Student: The target is a putative PIN family toxin from a Bacillales toxin-antitoxin system, and the binder is a 72-residue minibinder.

Target: MVSKPKVVVDTNVFIDGLIAGKDSSQQIMDLFNNVKITLLFSQDTIGELAYVAKIISRKAIRDIDKRIEFLSLIMYIFYHSKSVNTIDQDNRLEVRCKDPRDDMFLDCAYYGKADYLISDDKKSGLHSVFIDGVTILTSDDFIKLYNE

Starting binder: MSIFEKILAKMEKEKEADPELAAEMKRLAEGLLKDPSGKPYDLSDPEDFKKWRRAVVAAAQKLKDKRDKKLQ

Predicted starting complex, target first:
């Protein structure tokens, strides 16, 4: 594995890792926090994350100061990530997912020159796609590979 | 300690060292909850959702612009 790999995570892996989901997702976010990986976000992927975070905050957090804290943490993680411009690209990626809602993760990985794209949903269509130079893995398989 | 708590602690330490960043992050987070008039966004309304999405992208870009200036 390259030193400090560039990684795109789907929204579910991110949220799961942040709010005490499965162990491999938590380990990925711990690698980010210890500056062992670079997380990549595009305009679309940060937009989806913010949308999901807002929904979670409204449903699960009653205290307005704690809601602001939660949203601030999301923006803080973004502040320490790498931004990928996926708009107005001349060399367009022609590969698409079966579910077009997941195309944003492919685009972020492709234009951001990610080493890895991580998703735990084997039915998403992401695992059926090939992008040269990008390894698409589950969170469990990524952590196994990282520790080899 | 949970990964949420570890990142939160790191964020709070950085905010103490950089009050301008702290104020900006708070302002941007508040702006994701409420529109400029102070009313909560209704994300089930397609026009409110579009406005909110523009606000998210603008907030994200503003944070990156501030970071890029500090790294110059």
């Amino acid at each position: 594995m390259v030193s400090k790999p560039k990684v795109v995570v789907d929204t579910n892996v991110f949220i799961d890792g942040l709010i005490a989901g499965k162990d491999s997702s938590q380990q990925i976010m711990d690698l980010f926090n210890n500056v062992k990986i670079t997380l990549l976000f595009s305009q679309d992927t940060i937009g989806e994350l913010a949308y999901v975070a807002k929904i979670i905050s409204r449903k699960a957090i009653r205290d307005i100061d704690k809601r602001i804290e939660f949203l601030s943490l999301i923006m803080y993680i973004f502040y320490h990530s790498k931004s990928v411009n996926t708009i107005d690209q001349d060399n367009r990626l022609e590969v698409r997912c079966k579910d077009p809602r997941d195309d944003m993760f492919l685009d972020c990985a492709y234009y951001g020159k990610a080493d890895y794209l991580i998703s735990d949903d084997k039915k998403s269509g992401l695992h059926s796609v090939f992008i040269d130079g990008v390894t698409i893995l589950t969170s469990d398989d990524f952590i196994k590979l990282y520790n080899e | 300690m949970s990964i949420f708590e570890k990142i939160l602690a790191k964020m709070e330490k950085e905010k103490e060292a950089d009050p301008e960043l702290a104020a900006e992050m708070k302002r941007l987070a508040e702006g994701l909850l409420k529109d400029p008039s102070g009313k909560p966004y209704d994300l089930s309304d397609p026009e409110d959702f579009k406005k909110w999405r523009r606000a998210v992208v603008a907030a994200a870009q503003k944070l990156k612009d501030k970071r890029d200036k500090k790294l110059q």

Where is the site?

Tutor: On a largely helical target surface. Binder helix 1 lies by the target's D30 and L73, helix 2 by its L71 and S72, and helix 3 by its Y51 and F78. All structures and binding effects here are computed, not measured.

Student: Are V56->T and A60->G in helix 3 likely to strengthen binding?

Tutor: No, they are predicted to be neutral. Position 56 lets go of target A50, and glycine only grazes target F78, where alanine packed. New contacts elsewhere may compensate. The parent sequence, our best so far, stays.

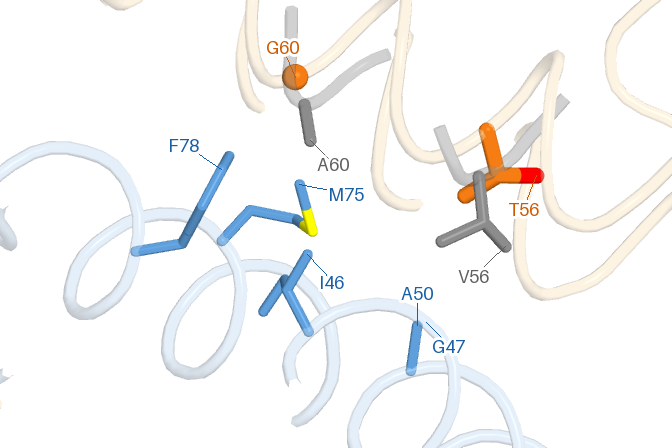
V56->T and A60->G near target A50 and F78, with old side chains gray, new ones orange and target residues blue. The close-ups each come from a single predicted structure, whose polar contacts are dashed; the description keeps to bonds found in a majority of the models.

Student: Suppose we introduce M25->L in helix 2 and F49->Y in helix 3.

Tutor: Predicted binding increases, and both join the parent sequence. Leucine keeps target Y76 and trades S72 for M75, plausibly a better hydrophobic match. Tyrosine packs on target Y51 as phenylalanine did. Neither edit can take sole credit.

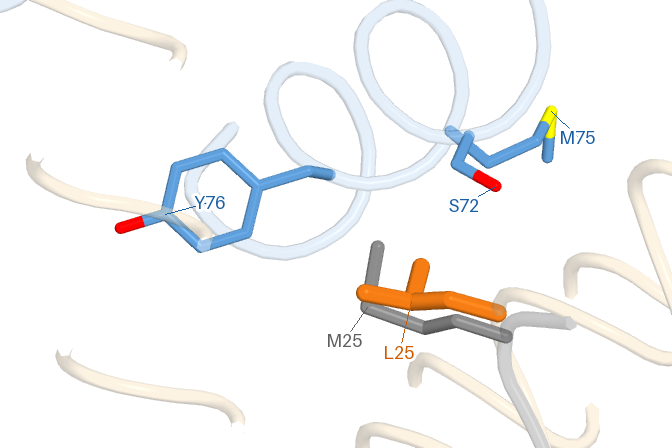
M25->L beside target S72, M75 and Y76.

Student: How does a variant with I3->H in helix 1 and L21->V in helix 2 fare?

Tutor: Far worse, by prediction. Histidine keeps isoleucine's contacts and adds a hydrogen bond to target Q26, but the shorter valine hardly reaches target Y79. That lost packing may matter.

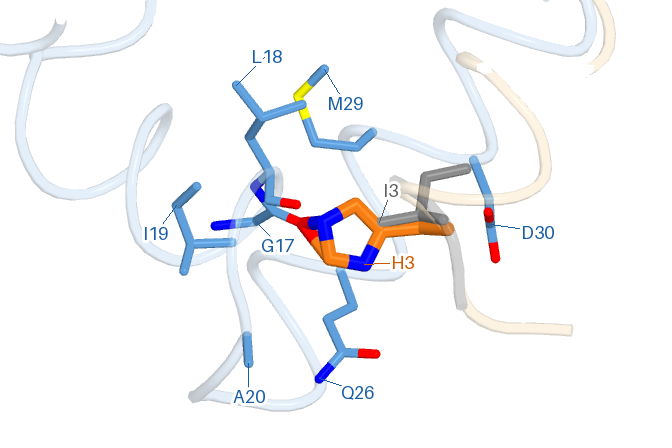
I3->H among target L18, Q26, M29 and D30.

Student: Do A29->Y and V57->H strengthen the binder's hold?

Tutor: No, modelled binding gets much weaker. Histidine still meets target Q43. Tyrosine keeps target I68 and L71 but loses S72, and its helix 2 neighbors lose contacts too, suggesting crowding.

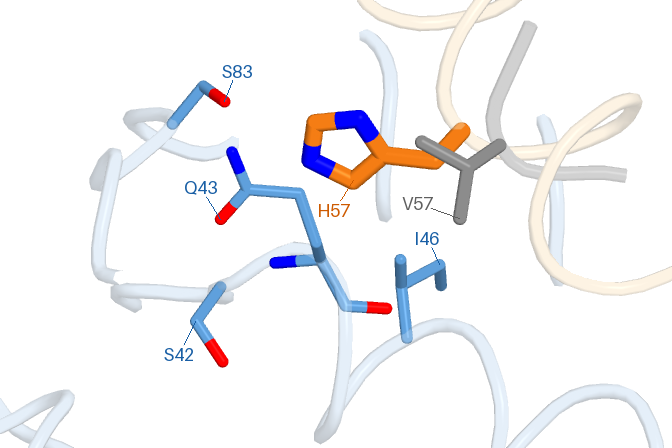
V57->H near target Q43 and I46.

Student: What happens to affinity with I3->L and A29->R?

Tutor: Predicted affinity falls sharply. Leucine shifts from target Q26 toward N33, and binder K6 loses its salt bridge to target D30. Arginine hydrogen-bonds to target S72 but leaves L71, perhaps too long and polar for alanine's spot.

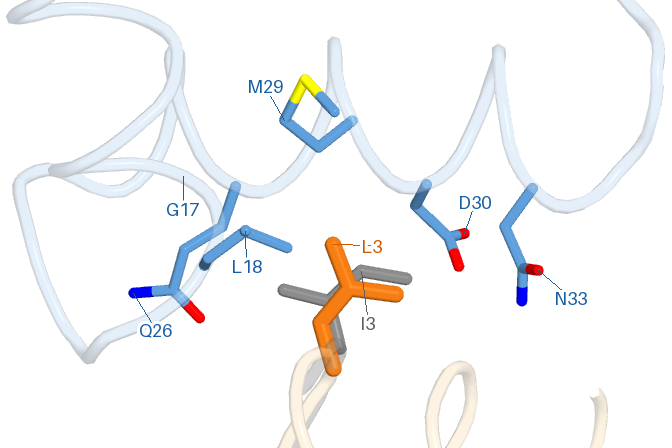
I3->L near target Q26, M29, D30 and N33.

Student: Are L21->M and K26->M likely to help?

Tutor: No, they are probably neutral in the prediction. M21 preserves packing on target Y79. M26, replacing a barely engaged lysine, reaches target I68 while binder E30 leaves it, possibly an even trade.

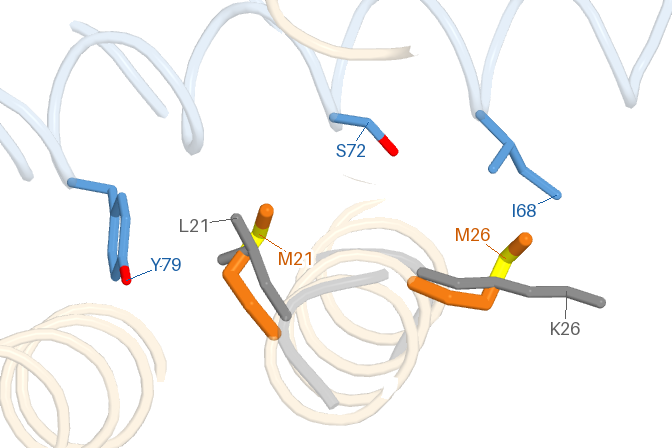
L21->M and K26->M with target I68, S72 and Y79.

Student: Say we introduce L8->F in helix 1 and revert with Y49->F.

Tutor: Computed binding decreases. Position 8 still packs on target E69 and L73, and position 49 on target Y51. These unchanged partners don't explain the drop, though a backbone hydrogen bond to target K54 disappears elsewhere.

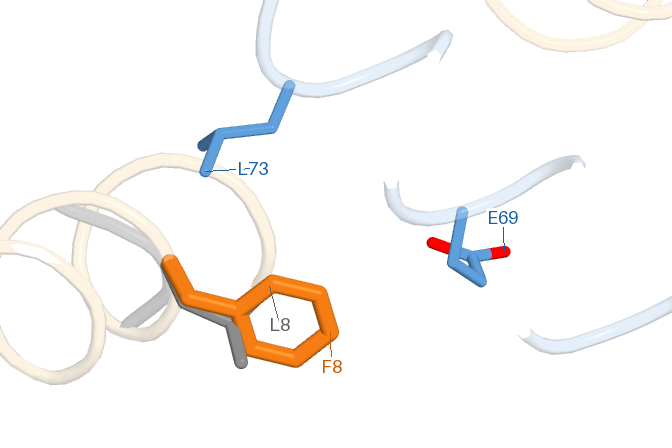
L8->F beside target E69 and L73.

Student: How do L8->R and L25->A compare with the parent sequence?

Tutor: They are predicted to fare far worse. Arginine forms a salt bridge with target E69 but gives up L73, while alanine loses target M75 and Y76. One charge pair apparently cannot replace that much hydrophobic packing.

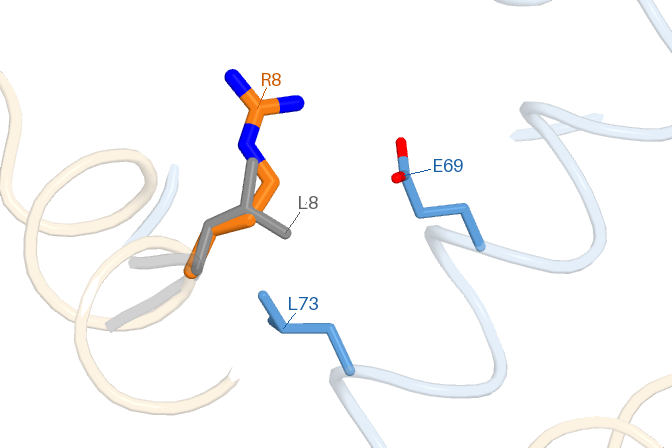
L8->R beside target E69 and L73.

Student: Do E30->K and the loop edit K34->E tighten the hold?

Tutor: No, predicted binding stays roughly where it was. Position 30 still rests on target I68, and position 34 still only brushes target K54. Neither forms a salt bridge, which may be why reversing the charges matters little.

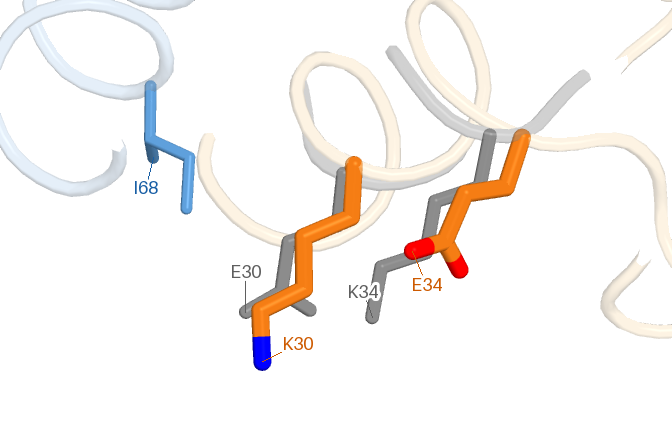
E30->K and K34->E with target I68.

Student: What do I3->T and I7->V do to affinity?

Tutor: Computed affinity holds steady. Threonine loses target Q26 but keeps M29 and hydrogen-bonds to D30. Valine retains target N33, L73, Y76 and I77, so smaller branched side chains seem adequate here.

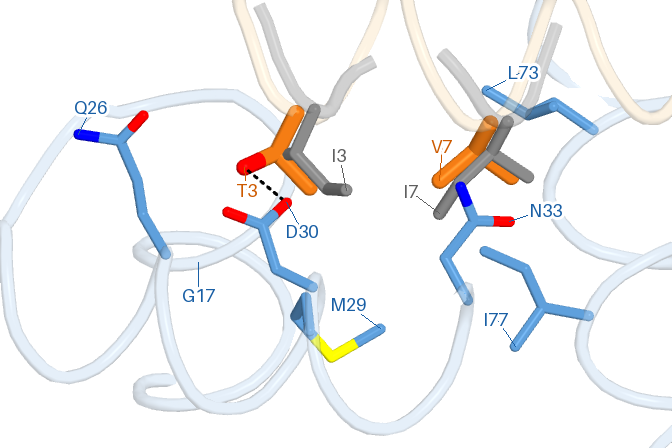
I3->T and I7->V near target M29, D30, N33, L73 and I77.

Student: Are L28->F and L33->I in helix 2 likely to strengthen binding?

Tutor: Yes, the prediction improves, and both enter the parent sequence. Phenylalanine offers target M75 a broader face than leucine did. Isoleucine keeps target I64 and L71 but drops R67 and the backbone hydrogen bond to K54. A snugger fit is plausible, though either edit could be responsible.

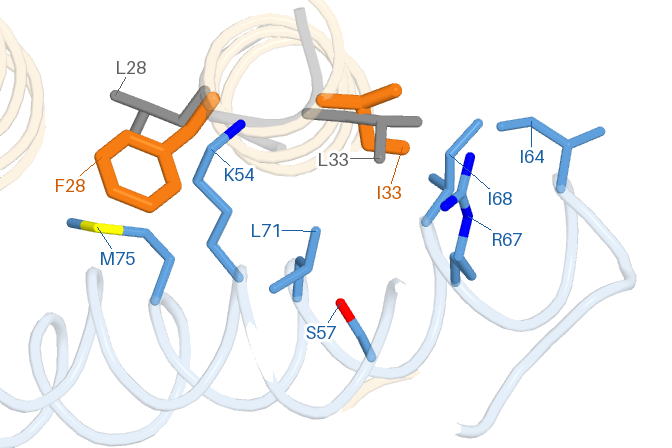
L28->F and L33->I near target I64, L71 and M75.

Student: And if we introduce E30->N and L32->D?

Tutor: Predicted binding decreases greatly. Asparagine scarcely meets target I68. Aspartate loses leucine's packing on target A50 and L71 and its backbone bond to K54, and binder I33 loses its packing too. A charge on this hydrophobic patch is the likelier culprit.

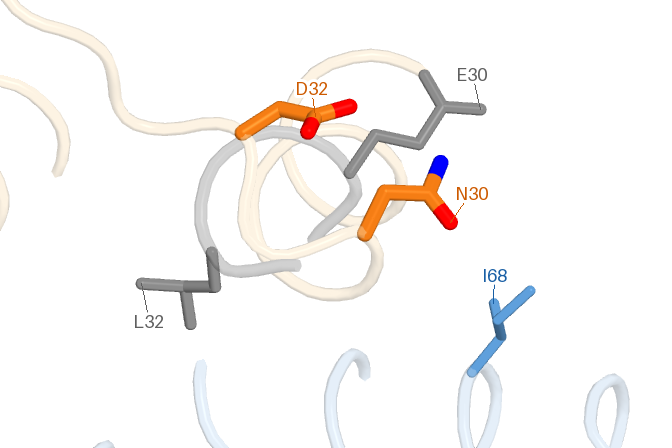
L32->D and E30->N with target I68, the old binder overlaid on the new pose.

Student: How does the variant with M11->E in helix 1 and K66->Y in helix 3 fare?

Tutor: Better, as modelled, so the parent sequence takes both. Glutamate turns packing on target S72 into a hydrogen bond while still lying against L73 and Y76. Tyrosine packs on target Y79, where lysine had no lasting contact. Either could help.

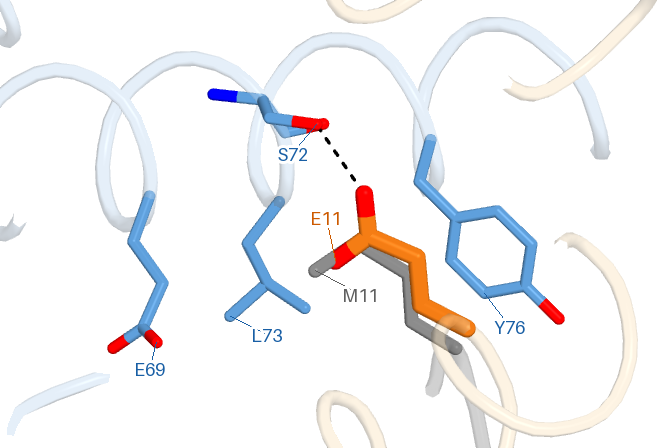
M11->E among target S72, L73 and Y76.

Student: Do L21->M and L32->I strengthen the hold?

Tutor: No, expected binding barely moves. Methionine again covers target Y79. Isoleucine keeps target L71 and exchanges A50 for K54 and M75, apparently preserving enough hydrophobic contact.

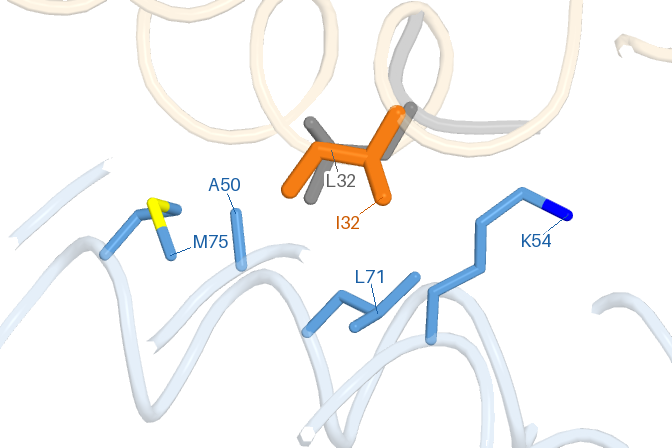
L32->I among target A50, K54, L71 and M75.

Student: What happens to affinity with A29->E and V57->L?

Tutor: Predicted affinity falls. Glutamate touches target I68 instead of L71 and S72, and leucine only skims target Q43, where valine packed. Position 29 seems short of room, although each larger replacement comes with a second edit.

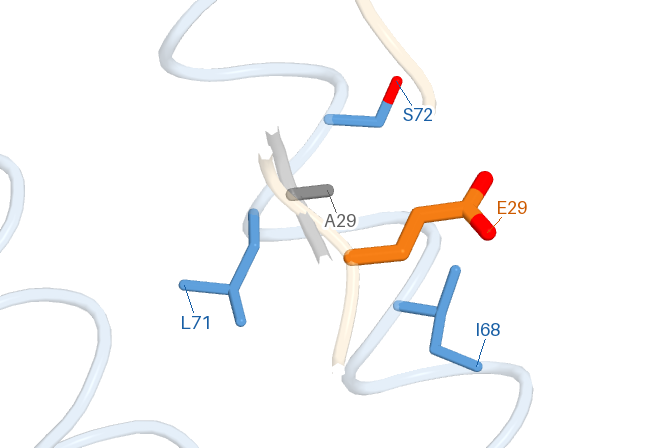
A29->E near target I68, L71 and S72.

Student: Are L25->Y and A60->L likely to improve binding?

Tutor: No, they are predicted to weaken it greatly. Tyrosine adds target Y79 to its partners, and leucine adds target I46 and M75. Yet binder I7, E14 and V57 each lose a contact, so the extra bulk may push the helices out of place.

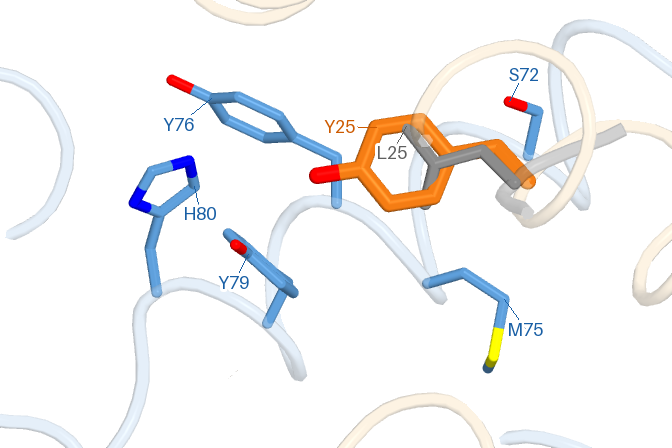
L25->Y beside target M75, Y76 and Y79.

Student: Suppose we make F4->M in helix 1 and R67->T in helix 3.

Tutor: Modelled binding drops steeply. Methionine keeps phenylalanine's partners, target L18, F70 and L73. Threonine loses arginine's hydrogen bonds to target H80 and the Y79 backbone, and hardly touches Y79. That looks like the larger loss, though the ring may matter too.

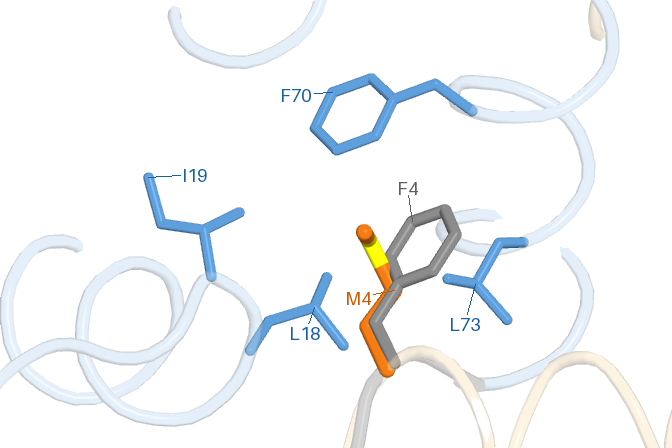
F4->M among target L18, F70 and L73.

Student: How do L25->I and R53->D fare?

Tutor: About equally with the parent sequence, by prediction. Isoleucine keeps target Y76 and swaps M75 for S72. Aspartate loses all of arginine's contacts, including the salt bridge to target D44, which therefore seems dispensable.

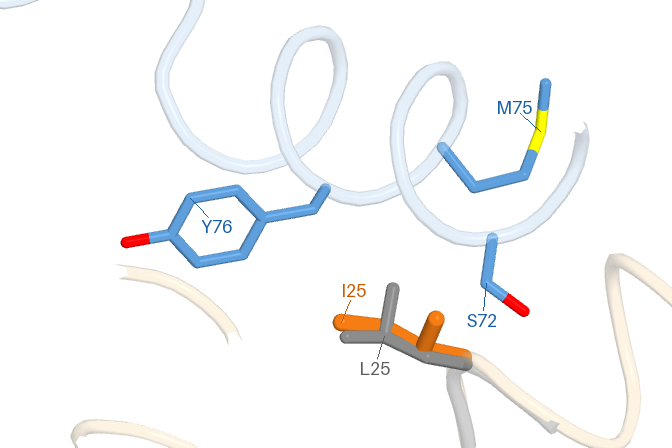
L25->I beside target S72, M75 and Y76.

Student: Do L21->W and R53->K strengthen the hold?

Tutor: No, predicted binding gets far weaker. Lysine keeps the salt bridge to target D44. Tryptophan reaches target Y76 as well as Y79, while binder L25 loses Y76 and binder L63 loses Y79. The large ring may be displacing them.

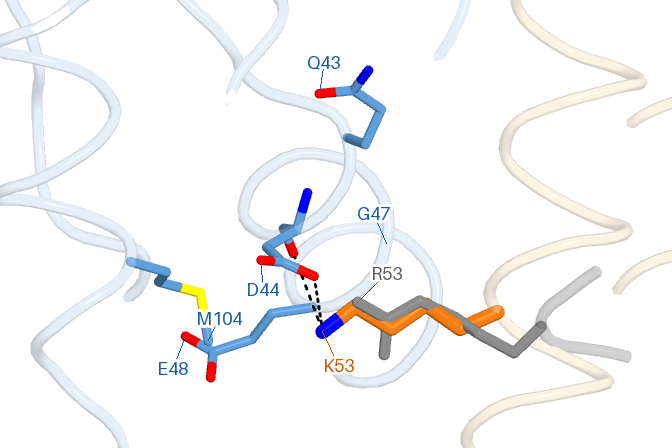
R53->K near target D44 and G47.

Student: Which design is best overall, and what does this target want?

Tutor: The one carrying M25->L, F49->Y, L28->F, L33->I, M11->E and K66->Y. It is predicted to bind far better than the start, with a confidently modelled interface.

Final binder: MSIFEKILAKEEKEKEADPELAAELKRFAEGLIKDPSGKPYDLSDPEDYKKWRRAVVAAAQKLKDYRDKKLQ

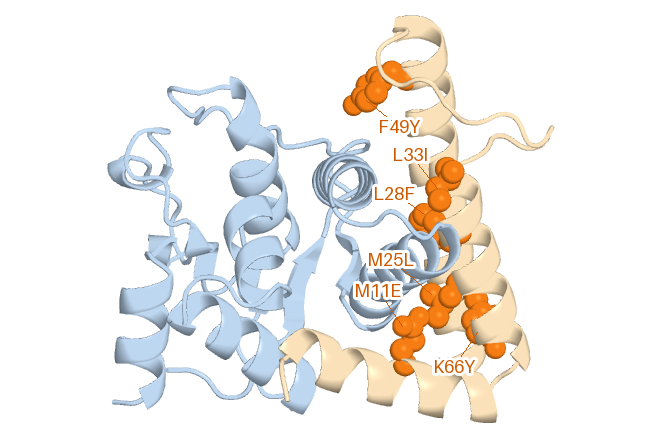
The final complex, with the target pale blue, the binder pale orange and changed side chains as orange spheres.

Tutor: The predictions favor hydrophobic cover for the target's L71, L73, M75, Y76 and Y79. On the binder, that means F4, I7 and L8 in helix 1, medium-sized nonpolar side chains at 21, 25, 32 and 33, and phenylalanine at 28. The favored design also sets binder Y49 and W52 against target Y51, and binder Y66 against target Y79. Its hydrogen bonds include binder E11 to target S72 and binder R67 to target Y79 and H80.

Charge seems flexible at binder positions 30, 34 and 53. The predictions argue against enlarging A29, large rings at 21 or 25, shrinking 21, 25 or 67, and charges at 8 or 32. Because the edits come in pairs, each of these preferences remains an inference.